# Side-chain changes in a minibinder against a bacterial RNA-binding protein

The surface covered by this binder is a long, mostly helical stretch of an RNA-binding protein from the Bacteroidota/Chlorobiota group, where aliphatic and aromatic side chains lie among lysines and other polar residues.

Target sequence: MKSKRKSKLLSIKDLTSEFYNSEKMKKGINEVELLNTWNKISSKQIQSRTKKLFIKENKLYIKVNSAPLRNELYNNRKILLEKFKEEHKYLLEIYFI

Starting binder, 86 residues: SLNLTPSERKQEIYRRFQRIFSLISELLASEGSEEAIEAVMREMRESGKFFAQNGEEDMVEFNRKVYANLVEITGDDPADFERAVN

Backbone model:
Amino acid sequence: MKSKRKSKLLSIKDLTSEFYNSEKMKKGINEVELLNTWNKISSKQIQSRTKKLFIKENKLYIKVNSAPLRNELYNNRKILLEKFKEEHKYLLEIYFI
Amino acid sequence: SLNLTPSERKQEIYRRFQRIFSLISELLASEGSEEAIEAVMREMRESGKFFAQNGEEDMVEFNRKVYANLVEITGDDPADFERAVN
């Protein structure tokens, strides 16, 4: 018969697997990874004006608090999307809002 | 919070969970070595406090459940978790 130690470790394994695979955890980790990519490819000035980053239906949304900057980023959206797709191949589009 | 923007807080929350998953992986791989158990229990208390301070109740509950299973192995006082997070 399995020891108490082994039984409790199995319980921890099951708890951890359930939580790790939860939609909230997967979404949160994915959004942090997207933010990390954004910070690698954007300048410090762009980062300071970035208010929010999120994904919906495999489309990436980046909220920026400067209309001139939003227009500039929009005009470069194809290049930016290709850079994101190097690490995030599932992305369909990028929007600046 | 004192020194974290909303974006930085989100990064720290999930960075802590990535560390938690790594420690639990080591716990399972070592089949519950005393060192790995102690490392996980300490992390459950420390990150549990951080999660509670940031209103992440489901994350606190996950930490509580892991801690509860480990004290069944060690015989430690389960109230130690609640003292750390409250």

Every binding verdict here came from scoring predicted interfaces, so structures and outcomes alike were computed rather than measured.

At the start, the binder's helix 1 ran along the target from L9 to N36, and helix 3 lay against the stretch from K4 to K24. Each round changed the binder and compared the result with the best design so far, called the reference.

## Round 1: N69D and E72W

With N69D and E72W installed, predicted binding was about the same as the starting design's. On helix 3, D69 added a salt bridge to target K8 and a hydrogen bond to S11. W72 lay against target K4 and K8 but gave up the salt bridge and backbone hydrogen bond to K4. Gains and losses may have cancelled, and neither change was kept.

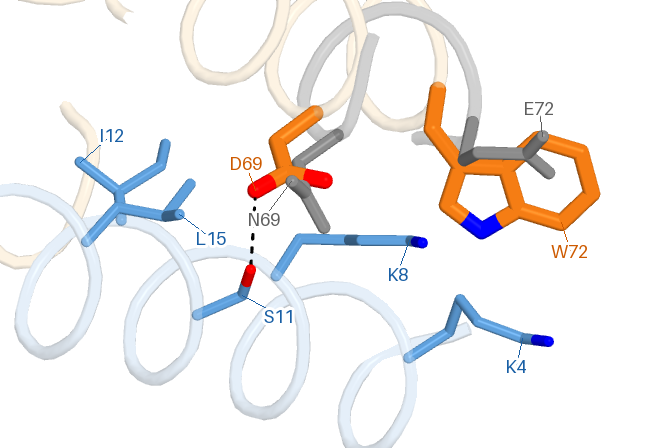
N69D and E72W near target K4, K8 and S11, with old side chains gray, new ones orange and target residues blue. Throughout, dashed lines are the polar contacts of just the one model drawn; the text goes by what most predictions agree on, which may be fewer bonds.

## Round 2: Q18L and N69E

Q18L and N69E made no real difference to predicted complex formation. L18 on helix 1 settled against target I29, which the glutamine had only grazed, while E69 formed a salt bridge with target K8 and a hydrogen bond with S11. These plausible additions brought no clear benefit, so the starting design remained the reference.

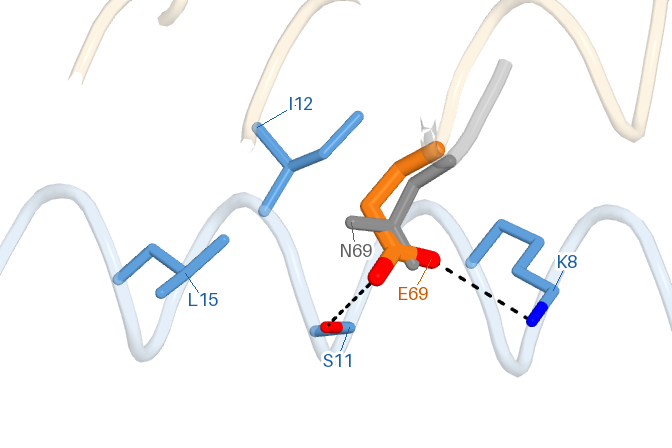
N69E beside target K8, S11 and I12.

## Round 3: S7L

The computed effect of S7L on binding was favorable. Near the beginning of helix 1, the serine had scarcely reached target L35. Leucine rested against L35, T50, K51 and K52, probably helping by covering nonpolar surface, including the hydrocarbon stems of the lysines. This design became the reference.

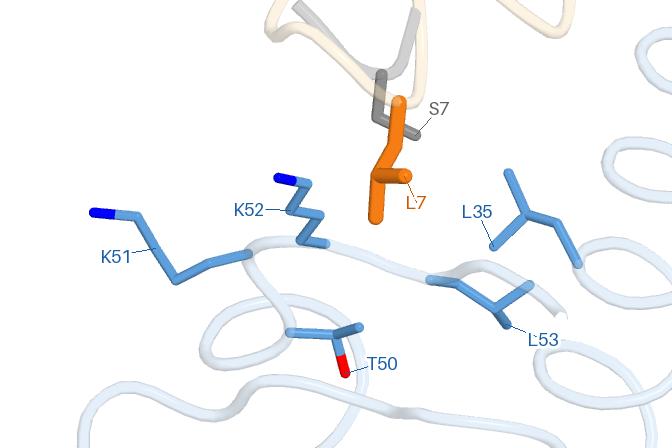
S7L among target L35, T50, K51 and K52.

## Round 4: L27M and I73Q

Carrying L27M and I73Q, the binder was predicted to be equivalent to the reference. M27 on helix 1 still met target L9 and I12, and Q73 on helix 3 still lay against target R5 and K8. Both replacements seemed to cover the same ground, although neighboring binder E72 lost some contact with the target. Neither was retained.

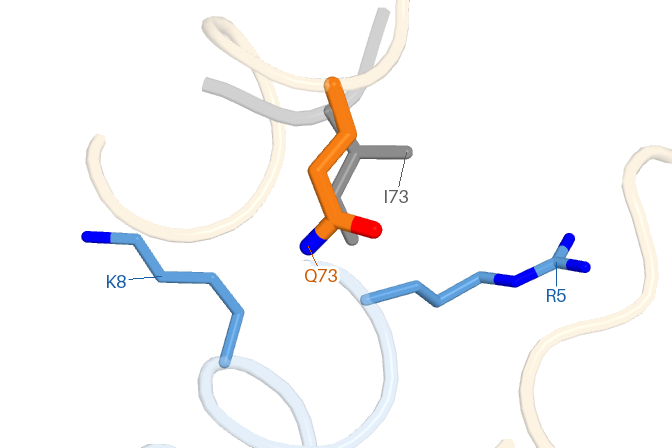
I73Q next to target R5 and K8.

## Round 5: Y14L and F17W

For Y14L and F17W, the predicted consequence was a loss in binding. In the middle of helix 1, the smaller L14 held target V32 but lost I29, and the bulkier W17 held target M25 but lost F19. Binder E56 also lost its salt bridge to target K24. A poorer hydrophobic fit is a reasonable explanation, though either change could be responsible. Both were dropped.

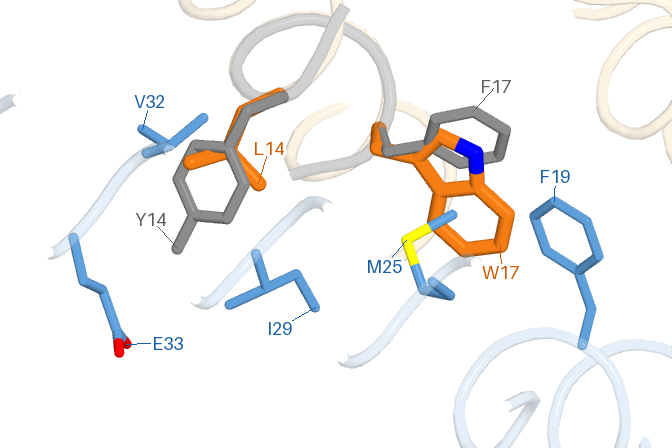
Y14L and F17W with target F19, M25, I29 and V32.

## Round 6: L7R and L28Y

L7R and L28Y, at opposite ends of helix 1, had an unfavorable effect on modelled binding. R7 gave up the leucine's nonpolar contacts and put a positive charge near target K52. Y28 stayed against target K13 but left L9, and binder Q11 lost its hydrogen bond to target N36. Repulsion and lost packing may both have contributed, and the reference stood.

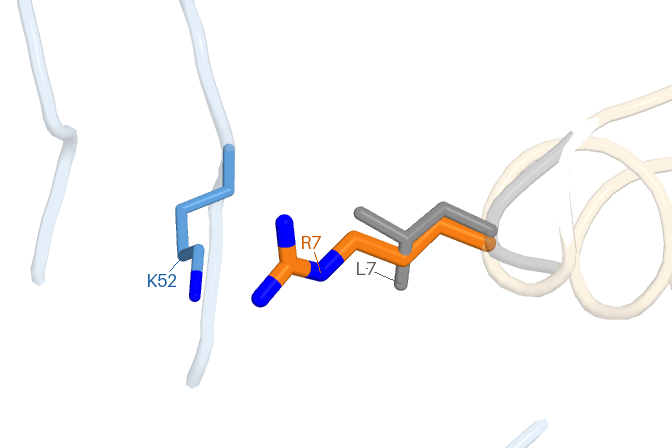
L7R near target K52, with the old binder laid onto the new pose.

## Round 7: V66L and E72S

With V66L and E72S in helix 3, the binder was expected to bind about as well as the reference. L66 reached target L15 as well as I12. S72 lost the salt bridge to target K4 but preserved the backbone hydrogen bond. Either that bridge mattered little or the larger leucine compensated. Neither change went forward.

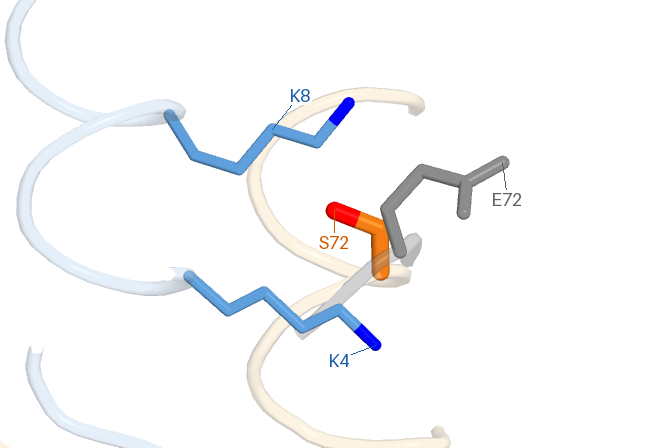
E72S beside target K4 and K8.

## Round 8: I24L and D58Q

I24L and D58Q left predicted complex formation essentially unchanged. L24 on helix 1 met target T16 just as its isomer had. On helix 3, neutral Q58 lost the salt bridge to target K24 and made only glancing contact. That bridge appeared dispensable here, perhaps because binder E56 still paired with the same lysine. The reference stayed.

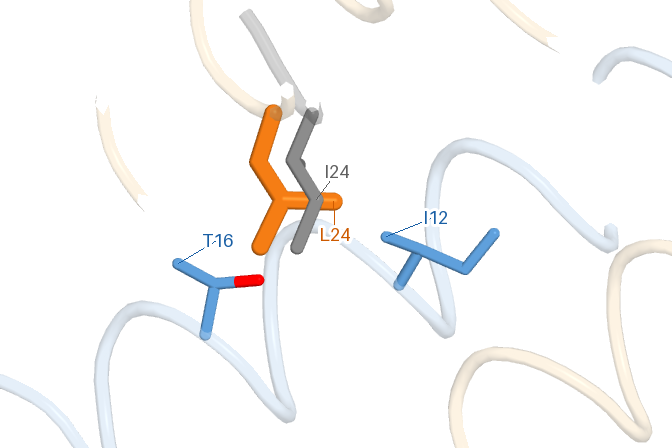
I24L facing target I12 and T16.

## Round 9: L27A and N69E

The modelled effect of L27A and N69E on binding was unfavorable. A27 still touched target L9 but no longer reached I12, while E69 again paired with target K8. Contacts shifted elsewhere too, with binder F21 leaving target Y20. Since N69E had been tolerated in round 2, the shortened side chain at 27 is the likelier cause, though it was not tested alone. The pair was discarded.

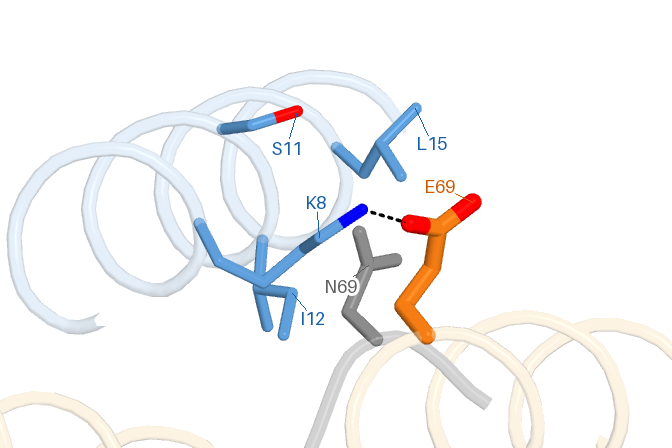
N69E with target K8, S11, I12 and L15.

## Round 10: L7M and Q11H

With L7M and Q11H in helix 1, the design was a predicted match for the reference. M7 covered much of the leucine's patch, touching target L35, T50 and K52. H11 preserved the hydrogen bond to target N36 and lay against V32 and L35. Each apparently supplied the chemistry of the residue it replaced, and neither was adopted.

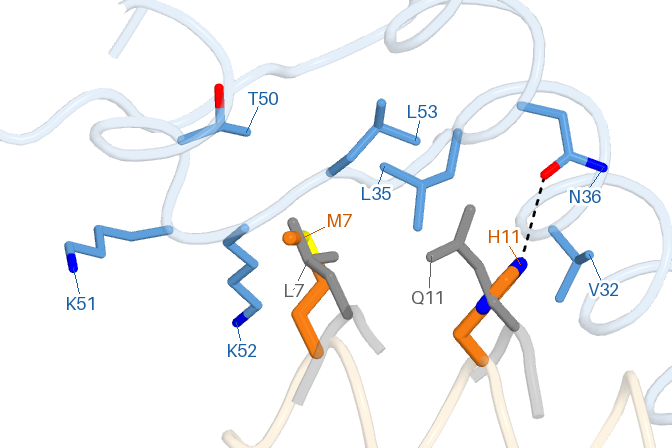
L7M and Q11H near target V32, L35, N36, T50 and K52.

## Round 11: F17M and E31G

F17M and E31G produced a predicted gain in complex formation. M17 kept the phenylalanine's partners, target F19 and M25, while binder F21 and D58 gained contact with F19. A flexible methionine may have let these neighbors settle closer.

Binder position 31, in a loop, only skimmed target R5 and L9 before and after. Glycine might have eased the turn, but the contacts cannot assign the credit. Both changes joined L7 in the new reference.

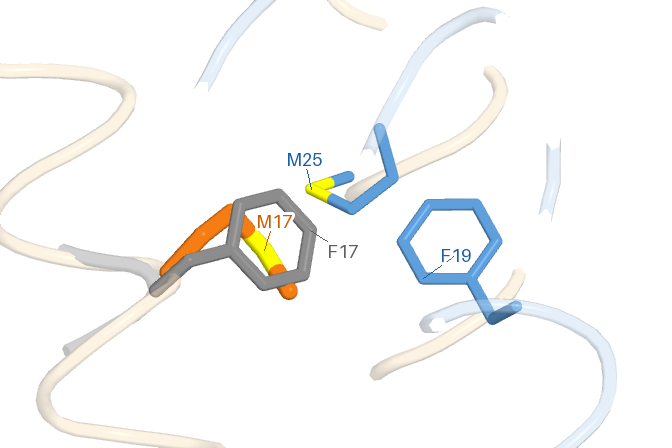
F17M against target F19 and M25.

## Round 12: F62L

The computed effect of F62L on binding was strongly unfavorable. L62 on helix 3 still touched target L15, T16 and F19, but binder M17 lost target F19, and binder F21 lost target T16 and F19. This suggests that the aromatic ring supported a cluster shared by both binder helices, filling space that leucine could not. F62 stayed.

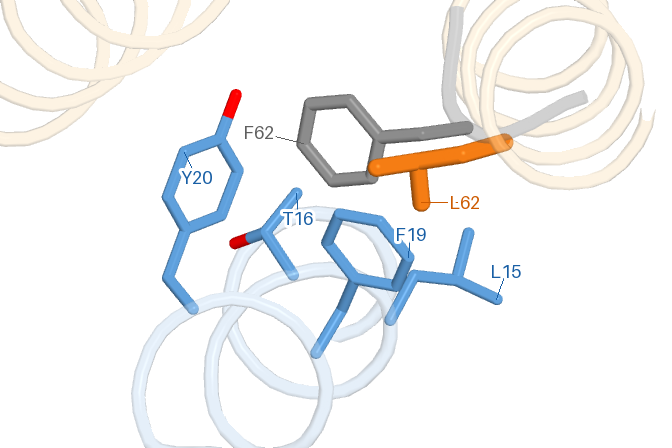
F62L beside target L15, T16 and F19.

## Round 13: M17W and I24N

With M17W and I24N installed, the design was predicted to be an inferior binder. W17 added contact with target Y20, and N24 traded nonpolar contact with target T16 for a hydrogen bond. Between them, binder F21 lost target F19 and M25. The indole may have crowded its neighbor, or burying an amide may have cost more than the bond returned. Neither change was kept.

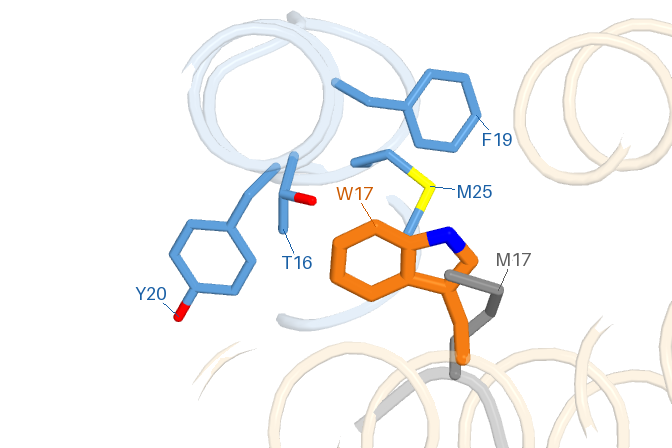
M17W among target T16, F19, Y20 and M25.

## Round 14: M17Q

M17Q led to a loss in predicted binding. Glutamine hydrogen-bonded to target Y20 and stayed against M25, but let go of F19. Binder F21 again lost target F19 and M25. Because glutamine is close to methionine in size, the result points to a need for nonpolar character here, and M17 remained.

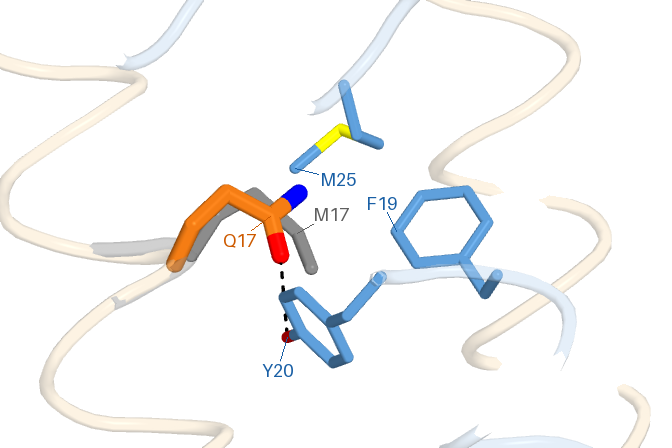
M17Q with target F19, Y20 and M25.

## Round 15: G31Y and E56Y

The loop changes G31Y and E56Y had a neutral effect on modelled binding. Y31 made a backbone hydrogen bond to target R5, while Y56 lost the salt bridge to target K24 and found no lasting partner. Unless the two offset each other, neither the glycine nor that bridge was essential. The reference was unchanged.

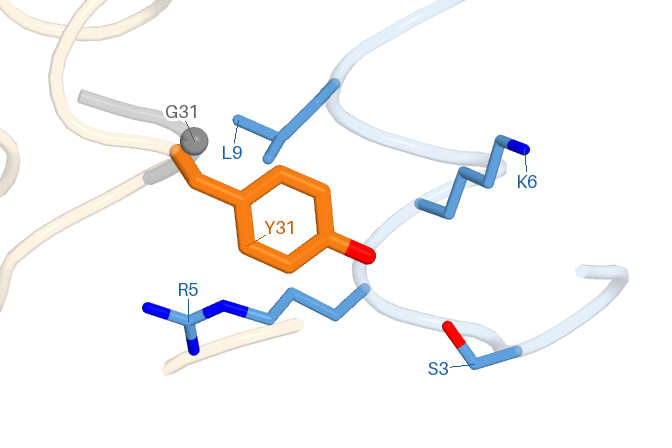
G31Y near target S3, R5, K6 and L9.

## Round 16: L27Y

With L27Y in place, expected binding was about level with the reference. Tyrosine leaned on target L9 as leucine had. Taken with the earlier methionine and alanine variants, this suggests that the end of helix 1 accepted various side chains with enough nonpolar bulk. L27 was retained.

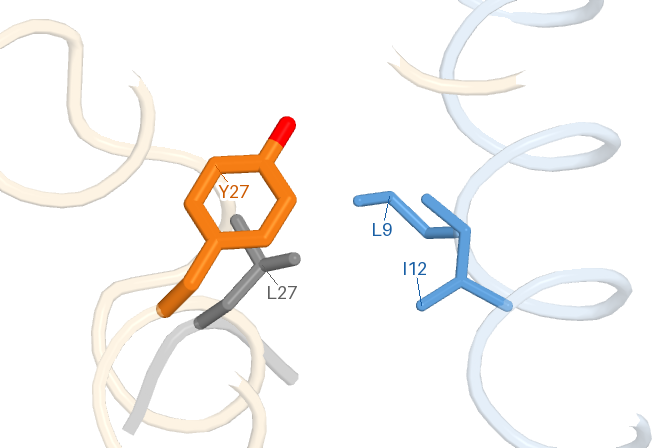
L27Y next to target L9 and I12.

## Round 17: D58E

D58E made no appreciable difference to computed complex formation. Despite its equal charge, the longer glutamate lost the salt bridge to target K24 and only brushed F19. As in round 8, binder E56 still paired with that lysine, which may have cushioned the loss. The reference kept D58.

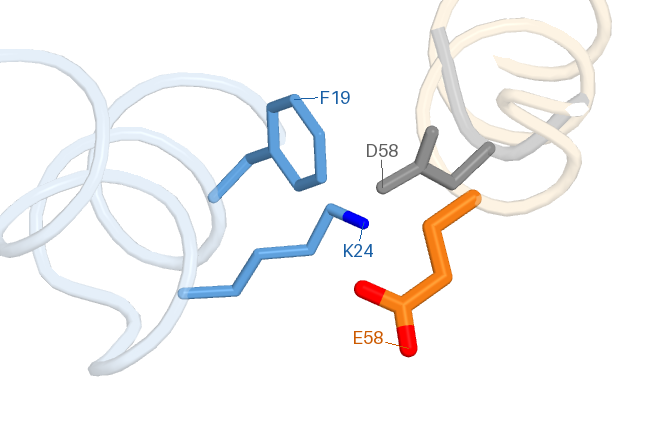
D58E beside target F19 and K24.

## Round 18: M59P and N69A

The predicted effect of M59P and N69A on binding was unfavorable. P59 still touched target F19, and A69 kept target I12 but lost K8. Binder E56 also lost its salt bridge to target K24. Proline restricts the backbone and may have distorted the early part of helix 3, but its effect cannot be separated from the alanine's. Both were dropped.

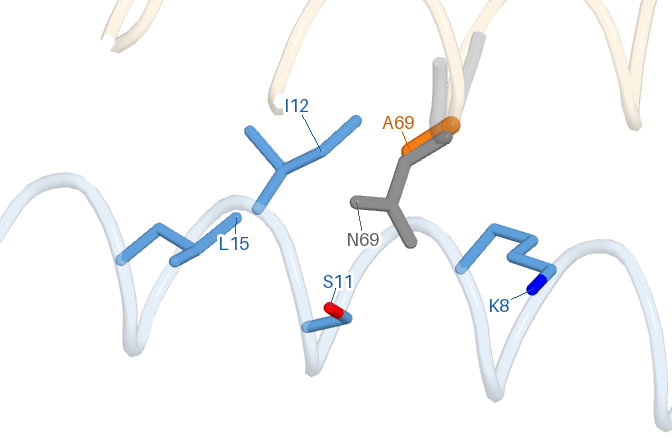
N69A facing target K8, S11 and I12.

## Round 19: Q11N and D58F

With Q11N and D58F installed, the design was predicted to be a far weaker binder. The shorter N11 lost both the hydrogen bond to target N36 and close contact with L35. F58 lay against target F19 and K24 but could not form a salt bridge. Binder E56 lost its bridge too, and binder M59 left target F19. Disruption in separate regions may explain the size of the drop, and neither change was kept.

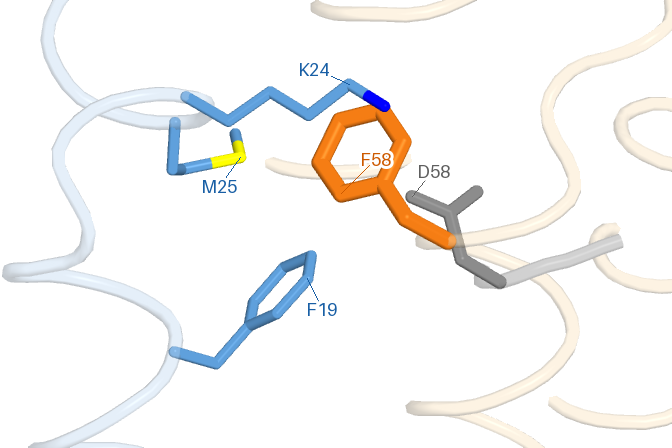
D58F among target F19, K24 and M25.

## The best design and what this target wants

The best design came from round 11. It carried S7L, F17M and E31G, had a confidently modelled interface, and ranked far above the start in predicted binding.

Final sequence: SLNLTPLERKQEIYRRMQRIFSLISELLASGGSEEAIEAVMREMRESGKFFAQNGEEDMVEFNRKVYANLVEITGDDPADFERAVN

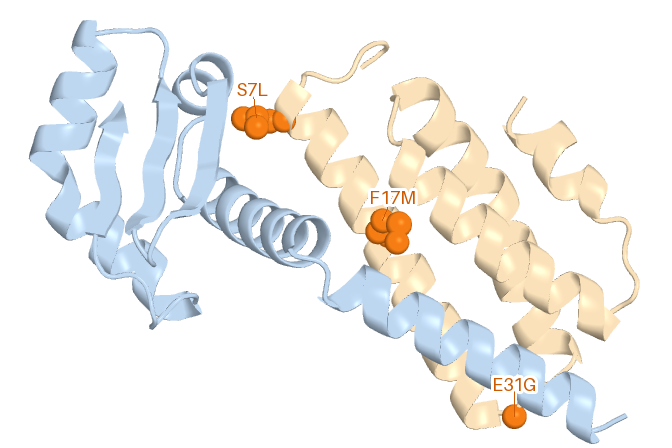
The final complex, with the target pale blue, the binder pale orange and the side chains that differ from the start as orange spheres.

The predictions favor a closely fitted hydrophobic center, with binder M17, F21 and F62 gathered around target F19. The clearest evidence was for phenylalanine at 62 and a flexible, nonpolar side chain at 17. F21 was never changed, but its contacts thinned in several poorer designs. Along helix 1, the models favor leucine or methionine at 7, a hydrogen-bonding residue long enough to reach target N36 at 11, and probably tyrosine at 14, aliphatic residues at 24 and 28, and some bulk at 27.

The polar edges looked more forgiving. Adding a salt bridge to target K8 brought no evident gain, and either binder E56 or D58 could give up its bridge to target K24, although keeping one seems prudent.

The predictions argue against shrinking binder F62 or making position 17 polar, even for new hydrogen bonds. Less certainly, because these came in pairs, they disfavor tryptophan at 17, a positive charge at 7 beside target K52, and proline in helix 3.